Stepwise Changes to a Nanobody Against a BON Domain-Containing Protein

The target is a BON domain-containing protein from Pirellulales.

Target sequence: MNPSMERTGTISSNRVAEAARARLRNHPHPPIQEISCECDTEGRLVLRGRLPSYYLKQLAQTAVARLPGVEQVLNETEVVRRTV

Starting nanobody, the first baseline, numbered straight along the chain from its first residue: QVQLQESGGGLVQAGGSLRLSCAASGTSGNILFSGWYRQAPGKERELVASIDNGGEIDYADSVKGRFTISRDNAKNTVYLQMNSLKPEDTAVYYCAVLLPLPGRKGIFKRYWGQGTQVTVSS

Co-folded model of the target and the binder:
Amino acid sequence: MNPSMERTGTISSNRVAEAARARLRNHPHPPIQEISCECDTEGRLVLRGRLPSYYLKQLAQTAVARLPGVEQVLNETEVVRRTV
Amino acid sequence: QVQLQESGGGLVQAGGSLRLSCAASGTSGNILFSGWYRQAPGKERELVASIDNGGEIDYADSVKGRFTISRDNAKNTVYLQMNSLKPEDTAVYYCAVLLPLPGRKGIFKRYWGQGTQVTVSS
């Protein structure tokens, strides 16, 4: 096994995911700071977590889309509102 | 199919102006994010300016005050007005947009233009 080729796809995905996590963690809206992201087996950047509004769901998505290495986004965040 | 058509690049003397256009065709959805990126030889592609569907705009520090991003939603077109151009602005400029992937719920895909050369001579 060639060490330089080992996990090449995983290494590239980890770097994009790490950059995306940094953007989310530094986001001005605190609920977005709690959103996790990872590259899935399809090569998409997948966002997960809970957000209080659809507006914040879209903001989290566009925050990571600014990165030039992000080619696809699957936004699996859940909008959770109080219902009474 | 989605296509991005960039125009407006070229050769210009330092201090001059250019306006780049990027027209999106073949789309059935709203553009959620538009951005201009540039890549000089031997360098990584970098964000120059971006605008999202909420109207949030971001500029690279090196272009603030000289470049202006805008869009025309009726024409699905994003523009980059470049004033006070400098030799260090020389690069291939790419537009990119984020769009919903047809037939796939919750998935958004970035599409890139072919690039347009901007060359600023001293």

Nothing described here was made or tested in a laboratory; the structures, and the judgments of better or worse binding, are all computed predictions.

The first step paired two changes, F33G in CDR1 and R110T in CDR3, and the pair was computed to be strongly unfavorable. In the baseline, the binder's F33 packed against target R66. The side chain of binder R110 hydrogen-bonded to the backbone of target A65, L67 and V70, while its own backbone paired with that of E71. The variant gave no reliable modelled complex, so its contacts cannot be read. Glycine has no side chain and threonine is short and uncharged, which may be why so much was lost, but the pair does not show which change did more harm. The baseline stayed as it was.

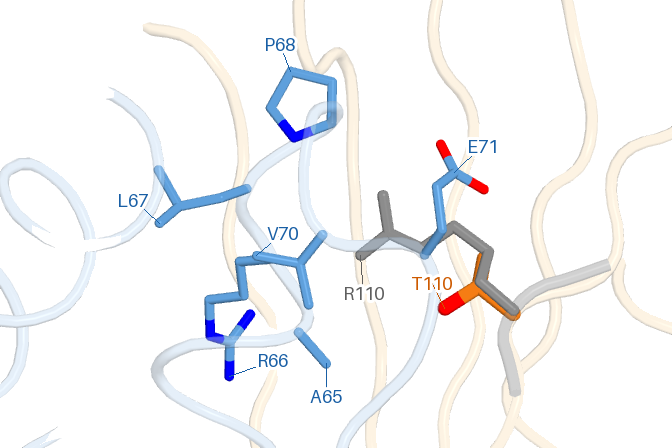
R110T on the binder, laid onto the earlier design's pose, with the old side chain in gray, the new one in orange, and target residues A65, R66, L67, P68, V70 and E71 in blue. In every panel, a dashed line is a polar contact in that particular model; only those that persist from model to model count as bonds in the text.

The next step changed the same two positions differently, with F33S and R110V. It too underperformed the baseline by a wide margin in silico, and again the model could not place the binder with confidence. Serine is small and polar where the phenylalanine ring had rested on target R66. Valine cannot form the side-chain hydrogen bonds that arginine made to the target's backbone, a plausible reason for the result, though the two changes remain entangled. The baseline was kept.

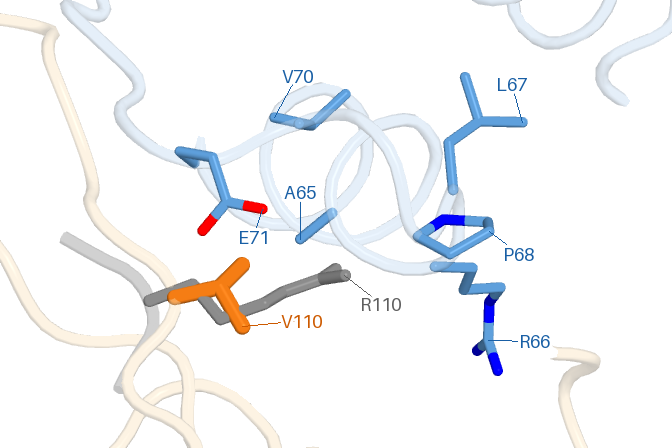
R110V on the binder, laid onto the earlier design's pose, near target residues A65, R66, L67, P68, V70 and E71.

F33Q was then combined with F108P, in CDR3. The pair was computed to be unfavorable, by a plain rather than a large margin. Binder F108 had packed on target Q61 and shared a backbone-to-backbone hydrogen bond with V73. Proline has no backbone N–H to offer and stiffens the chain, so it may have suited this stretch of the loop poorly. No dependable pose came out to confirm that, and the glutamine at 33 may have contributed. The baseline did not move.

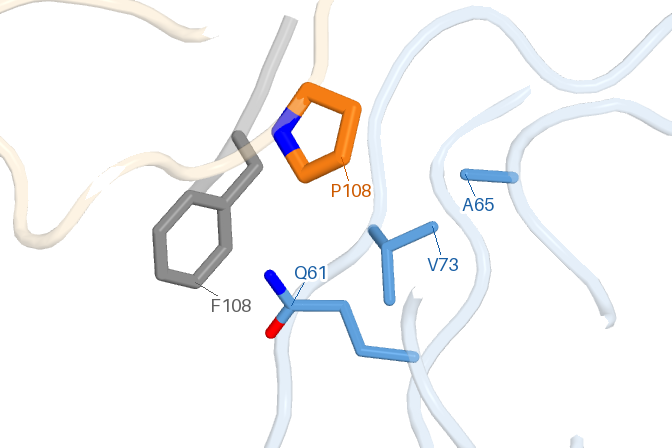
F108P on the binder, near target residues Q61, A65 and V73.

The fourth step joined D58E in CDR2 to G106E in CDR3, and it outperformed the baseline in silico. D58 had made only marginal contact with target R66. In the model, E58 formed salt bridges with both R23 and R66 of the target and also packed on R66. Glutamate carries the same charge as aspartate on a longer side chain, which probably helped it reach these arginines. At 106, the backbone hydrogen bond to target N75 was simply retained. Two packing contacts disappeared, binder I107 with R44 and binder W112 with P68. The credit belongs to the pair, and both changes entered the new baseline.

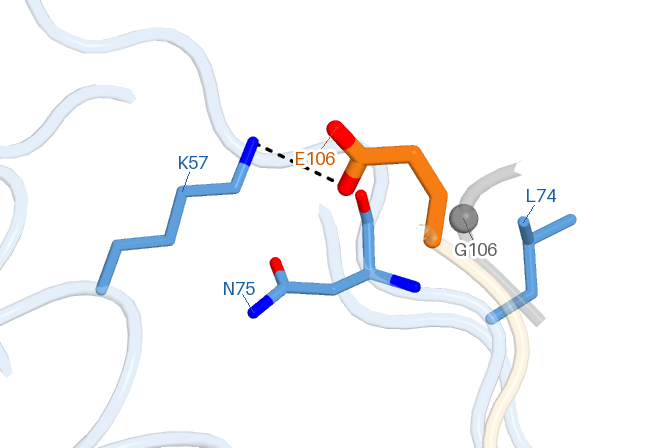
G106E on the binder, near target residues K57, L74 and N75.

F33L came next, alone, and was computed to be strongly favorable. The phenylalanine had packed on target R66 only, whereas the leucine packed on both A65 and R66. Its smaller, flexible aliphatic side chain may fit better beside the alanine. Around it, binder Y37 gained packing on R66 and the backbone of S50 gained a hydrogen bond to R66, while E58 gave up its salt bridge with R66 but not the one with R23. L33 joined the baseline.

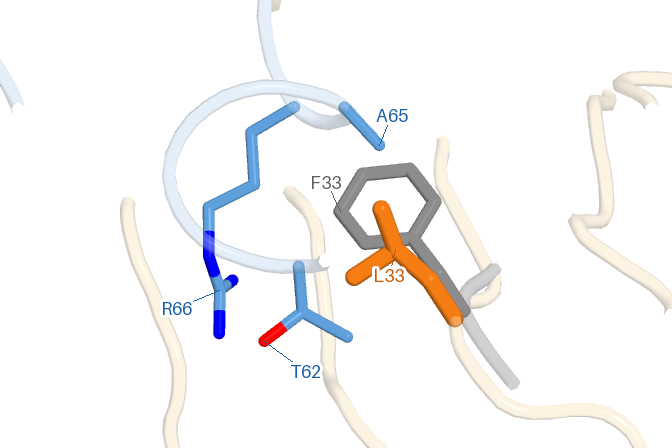
F33L on the binder, near target residues T62, A65 and R66.

With leucine in place, L33K was tried together with F108V. The pair underperformed severely in silico, and no trustworthy arrangement of the complex was predicted. Lysine would put a positive charge where the baseline's leucine touched target R66, itself positive, so repulsion is a reasonable suspicion. Valine at 108 is also smaller than the phenylalanine that had packed on Q61, and its share of the loss is unknown. The baseline was unchanged.

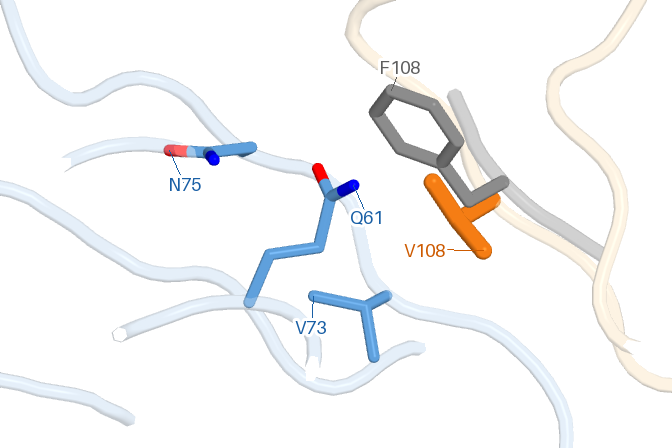
F108V on the binder, near target residues Q61, V73 and N75.

L33Y tested an aromatic side chain at position 33 by itself, and it was computed to be far worse than the baseline. Here the complex was modelled clearly. Y33 still packed on target R66 but no longer on A65, and the hydrogen bond from the backbone of S50 to R66 was gone. E58 regained its salt bridge with R66, which evidently did not compensate. The bulkier, more polar tyrosine seems a poorer match for the alanine. Leucine stayed.

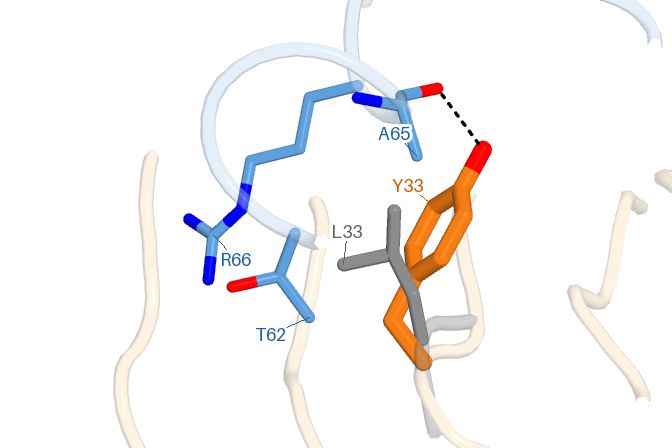
L33Y on the binder, near target residues T62, A65 and R66.

L33P, also a lone change, was unfavorable in silico, though less drastically than tyrosine. Proline made only a slight contact with target T62 and lost leucine's packing on A65 and R66. Binder S50 now packed on R66, but the hydrogen bond between binder N53 and target Q58 vanished. Proline's compact, rigid ring probably cannot cover the surface that leucine covers. The baseline was retained.

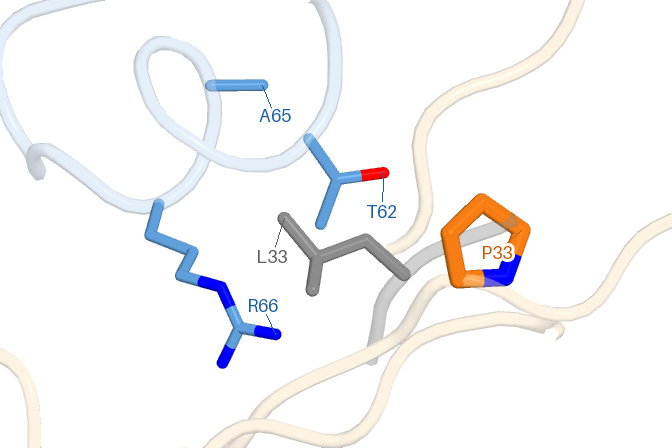
L33P on the binder, near target residues T62, A65 and R66.

G54Y in CDR2 was then paired with F108A in CDR3, and the pair outperformed the baseline in silico. G54 had no lasting contact with the target, while Y54 packed on target Y55 and Q58. A108 gave up the phenylalanine's packing on Q61 yet kept the backbone hydrogen bond with V73. An aromatic ring in place of a bare glycine offers new surface for contact, a likely source of benefit, but the separate effect of F108A is not known. Both changes were carried forward, and in this baseline L33 also packed on target T62.

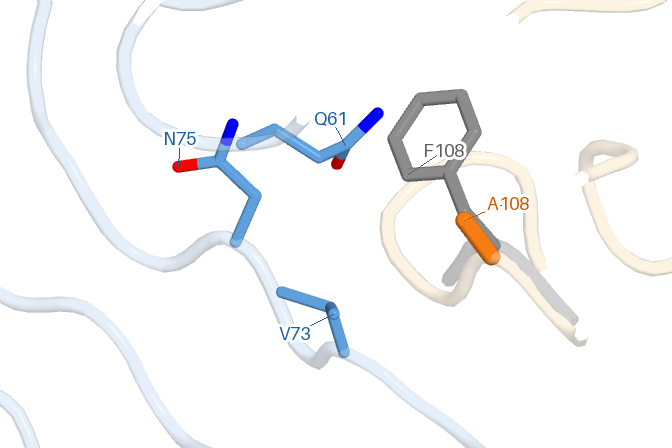
F108A on the binder, near target residues Q61, V73 and N75.

R110M, made alone, came out level with the baseline in silico. Methionine lost the arginine's side-chain hydrogen bonds to the backbone of target A65, L67 and V70. It did pack on A65 and E71, and the backbone hydrogen bond with E71 remained. Its long, nonpolar side chain may offset the lost polar contacts by packing. With no clear gain, arginine was kept.

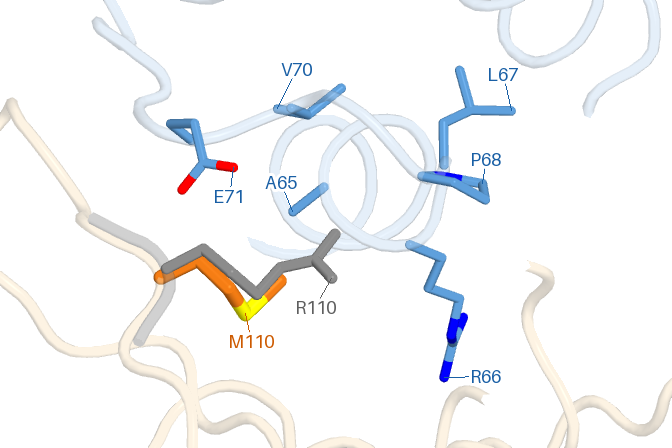
R110M on the binder, near target residues A65, R66, L67, P68, V70 and E71.

L33F and Y54I were introduced together and were computed to be unfavorable. F33 packed on target R66 but lost T62 and A65. I54 still met Y55 and Q58 and added L59. New polar contacts also appeared, a hydrogen bond from binder D52 to T62 and a salt bridge from E58 to R66, and the variant still fell short. The loss of leucine's contact with A65 may matter here, but this pair cannot separate the two changes. The baseline held.

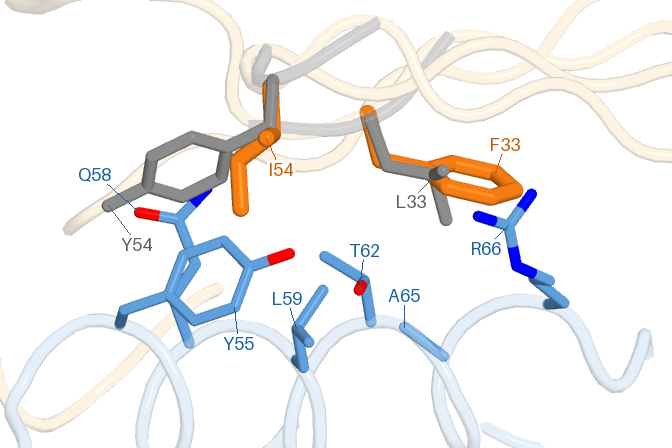
L33F and Y54I on the binder, near target residues Y55, Q58, L59, T62, A65 and R66.

R110D, a single change, underperformed by a large margin in silico. It replaced a long, positive side chain with a short, negative one beside the target's negatively charged E71, so repulsion is a fair inference. The predicted complex was too uncertain to show which contacts survived. R110 remained in the baseline.

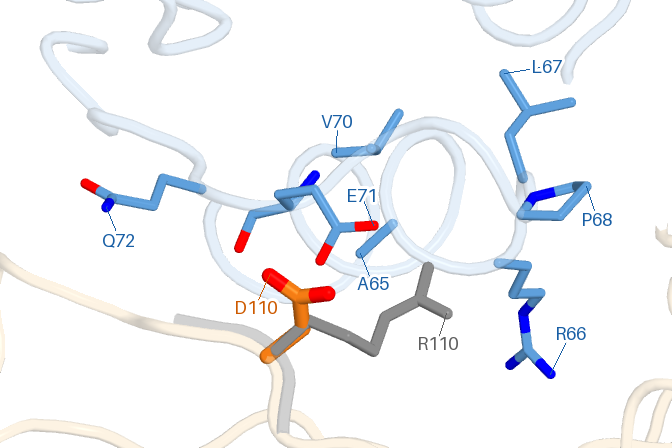
R110D on the binder, laid onto the earlier design's pose, near target residues A65, R66, L67, P68, V70, E71 and Q72.

Y54I was next tried on its own, and it too was computed to be unfavorable. I54 packed on target Y55 and L59 but lost Q58, and the framework residue R45 no longer packed on P68. Isoleucine is greasy but not aromatic, so the missing ring is a plausible cause. Because this was a lone change, the loss can be tied to position 54. Tyrosine stayed.

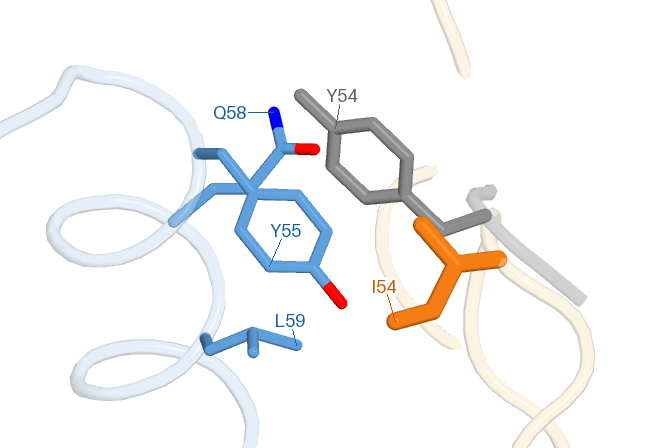
Y54I on the binder, near target residues Y55, Q58 and L59.

L33F returned in the company of R110F, and the combination fell far below the baseline in silico. F33 kept T62 and R66 but not A65. F110 packed on A65, V70 and E71 and held the backbone hydrogen bond with E71, without the arginine's side-chain hydrogen bonds. Packing on P68 by binder Y37 and R45 also disappeared. Two bulky rings may be hard to fit along this surface, though neither change can be blamed alone. The baseline was unaltered.

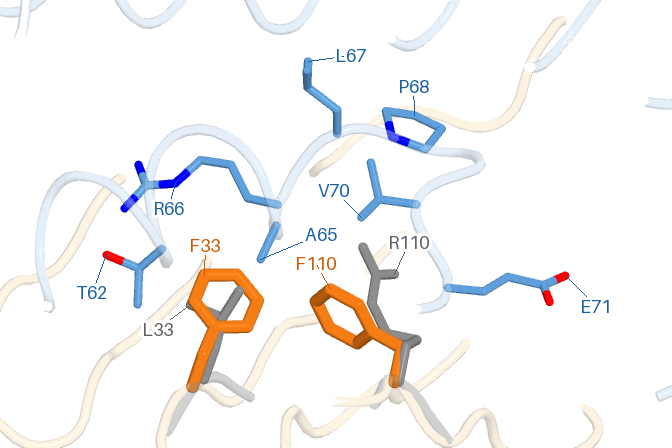
R110F and L33F on the binder, near target residues T62, A65, R66, L67, P68, V70 and E71.

L33V was combined with S50E in CDR2, and the pair was computed to be strongly unfavorable. V33 touched only T62, perhaps because valine is shorter than leucine. E50 did form a salt bridge with target R66, as did E58, yet binder Y37 lost its hydrogen bond to the backbone of R66 and its packing on R66 and P68. Extra salt bridges clearly did not guarantee a better prediction. Neither change was adopted.

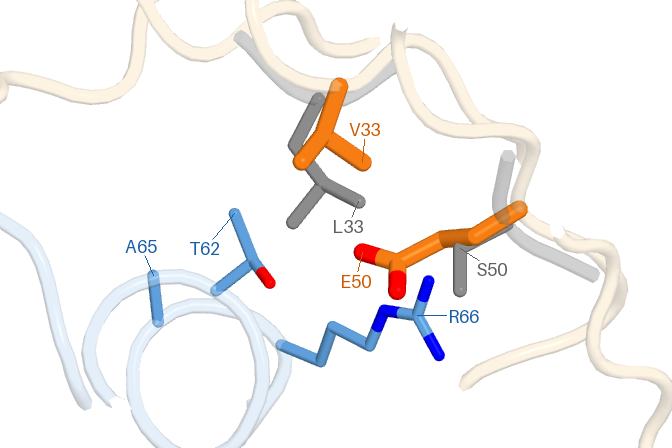
L33V and S50E on the binder, near target residues T62, A65 and R66.

D52L, a lone CDR2 change, underperformed the baseline in silico. D52 had packed on target T62 and formed a salt bridge with R66; L52 packed on both but could form no salt bridge. E58 bridged to R66 in its place, without making good the deficit. Losing a negative charge beside the positive R66 is the simplest explanation. Aspartate was kept.

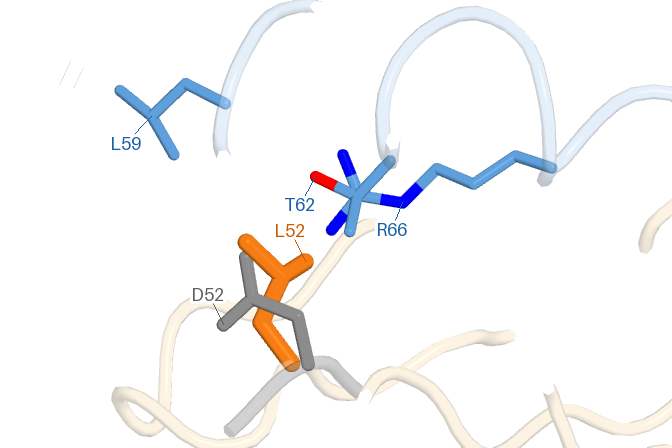
D52L on the binder, near target residues L59, T62 and R66.

Y54F removed only a hydroxyl group, and its computed effect was neutral. F54 packed on target Y55 and Q58, as tyrosine had, and also on L59. The hydroxyl therefore seems to add little, and the ring looks like the part that counts. The baseline kept its tyrosine.

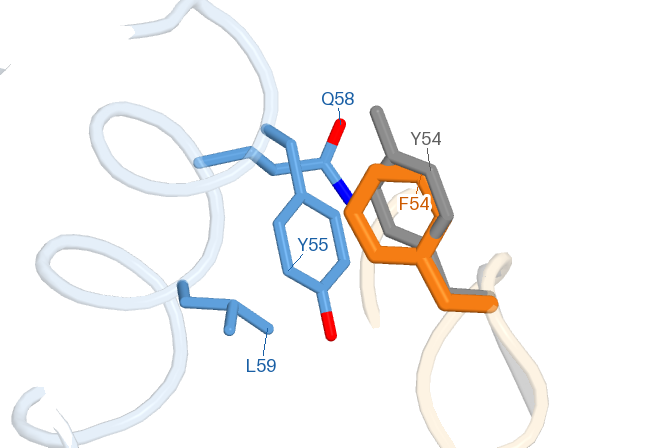
Y54F on the binder, near target residues Y55, Q58 and L59.

S50T was likewise about even with the baseline in silico. The threonine side chain kept a hydrogen bond to target R66, though the one from the backbone at position 50 was lost. Binder L47 gained packing on R66, and R45 lost its packing on P68. Both residues carry a hydroxyl, which may explain why the swap was tolerated. Serine was retained.

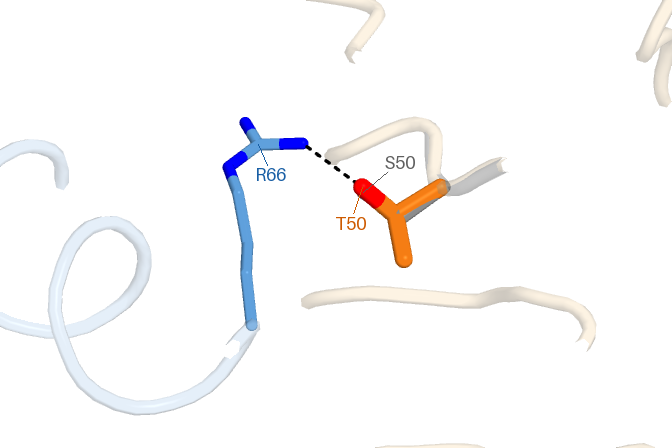
S50T on the binder, near target residue R66.

S50E was then paired with A108L, and the result was computed to be far worse than the baseline. E50 packed on target R66 but made no salt bridge there, while E58 did. L108 restored packing on Q61 and kept the backbone hydrogen bond with V73, yet Y37 lost its packing on R66. A third acidic side chain close to D52 and E58 may bring unwelcome repulsion, but the effect of leucine at 108 was not isolated. The baseline stood.

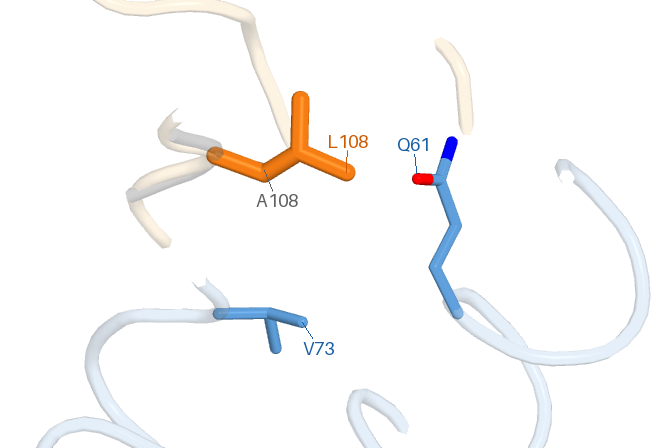
A108L on the binder, near target residues Q61 and V73.

That was the last step. The best design overall is the baseline set by G54Y and F108A, which also carries D58E, G106E and F33L. It is computed to be far more favorable than the starting nanobody, with a confidently predicted interface.

Best design: QVQLQESGGGLVQAGGSLRLSCAASGTSGNILLSGWYRQAPGKERELVASIDNYGEIEYADSVKGRFTISRDNAKNTVYLQMNSLKPEDTAVYYCAVLLPLPGRKEIAKRYWGQGTQVTVSS

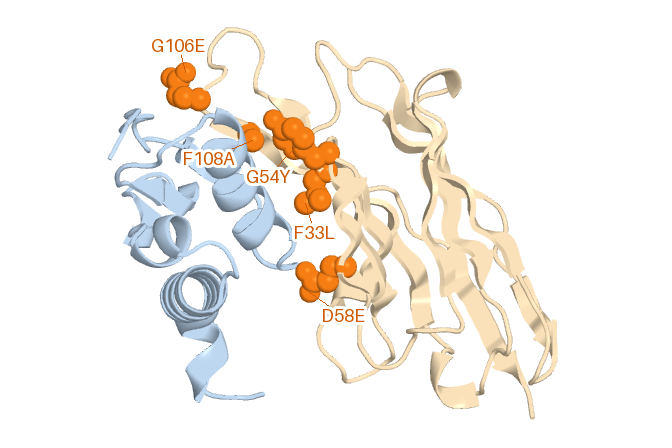
The whole complex of the best design, with the target in pale blue, the binder in pale orange, and the side chains that differ from the start shown as orange spheres.

Taken together, the predictions favor a binder built around target R66. Position 33 wants a medium-sized aliphatic side chain, and leucine, touching T62, A65 and R66, is the best one seen. Phenylalanine was weaker when compared directly, and tyrosine and proline also lost as single changes. The small, polar, charged and valine replacements lost only in pairs, so the case against them is less certain.

Near R66, the predictions favor an acid at position 52, where leucine was worse. Glutamate at 58 looks useful for reaching R23 and sometimes R66, though it arrived with G106E. Position 50 suits a small hydroxyl-bearing residue, serine or threonine. Glutamate there is best avoided, with the caution that both of its failures came in pairs.

At position 54, an aromatic ring over Y55 and Q58 is favored, with tyrosine and phenylalanine about equal and isoleucine worse. Position 110 accepts a long side chain, either arginine or methionine, while aspartate next to E71 is clearly disfavored. Threonine, valine and phenylalanine there also failed, but always alongside a change at 33.

The rest of CDR3 appears to work largely through its backbone, with positions 106, 108 and 110 pairing with N75, V73 and E71. Alanine at 108 was acceptable beside G54Y; proline, valine and leucine there all appeared in losing pairs, so their own effects remain open. The broader lesson is to judge the whole interface, since several variants gained a salt bridge to R66 and were still predicted to be worse.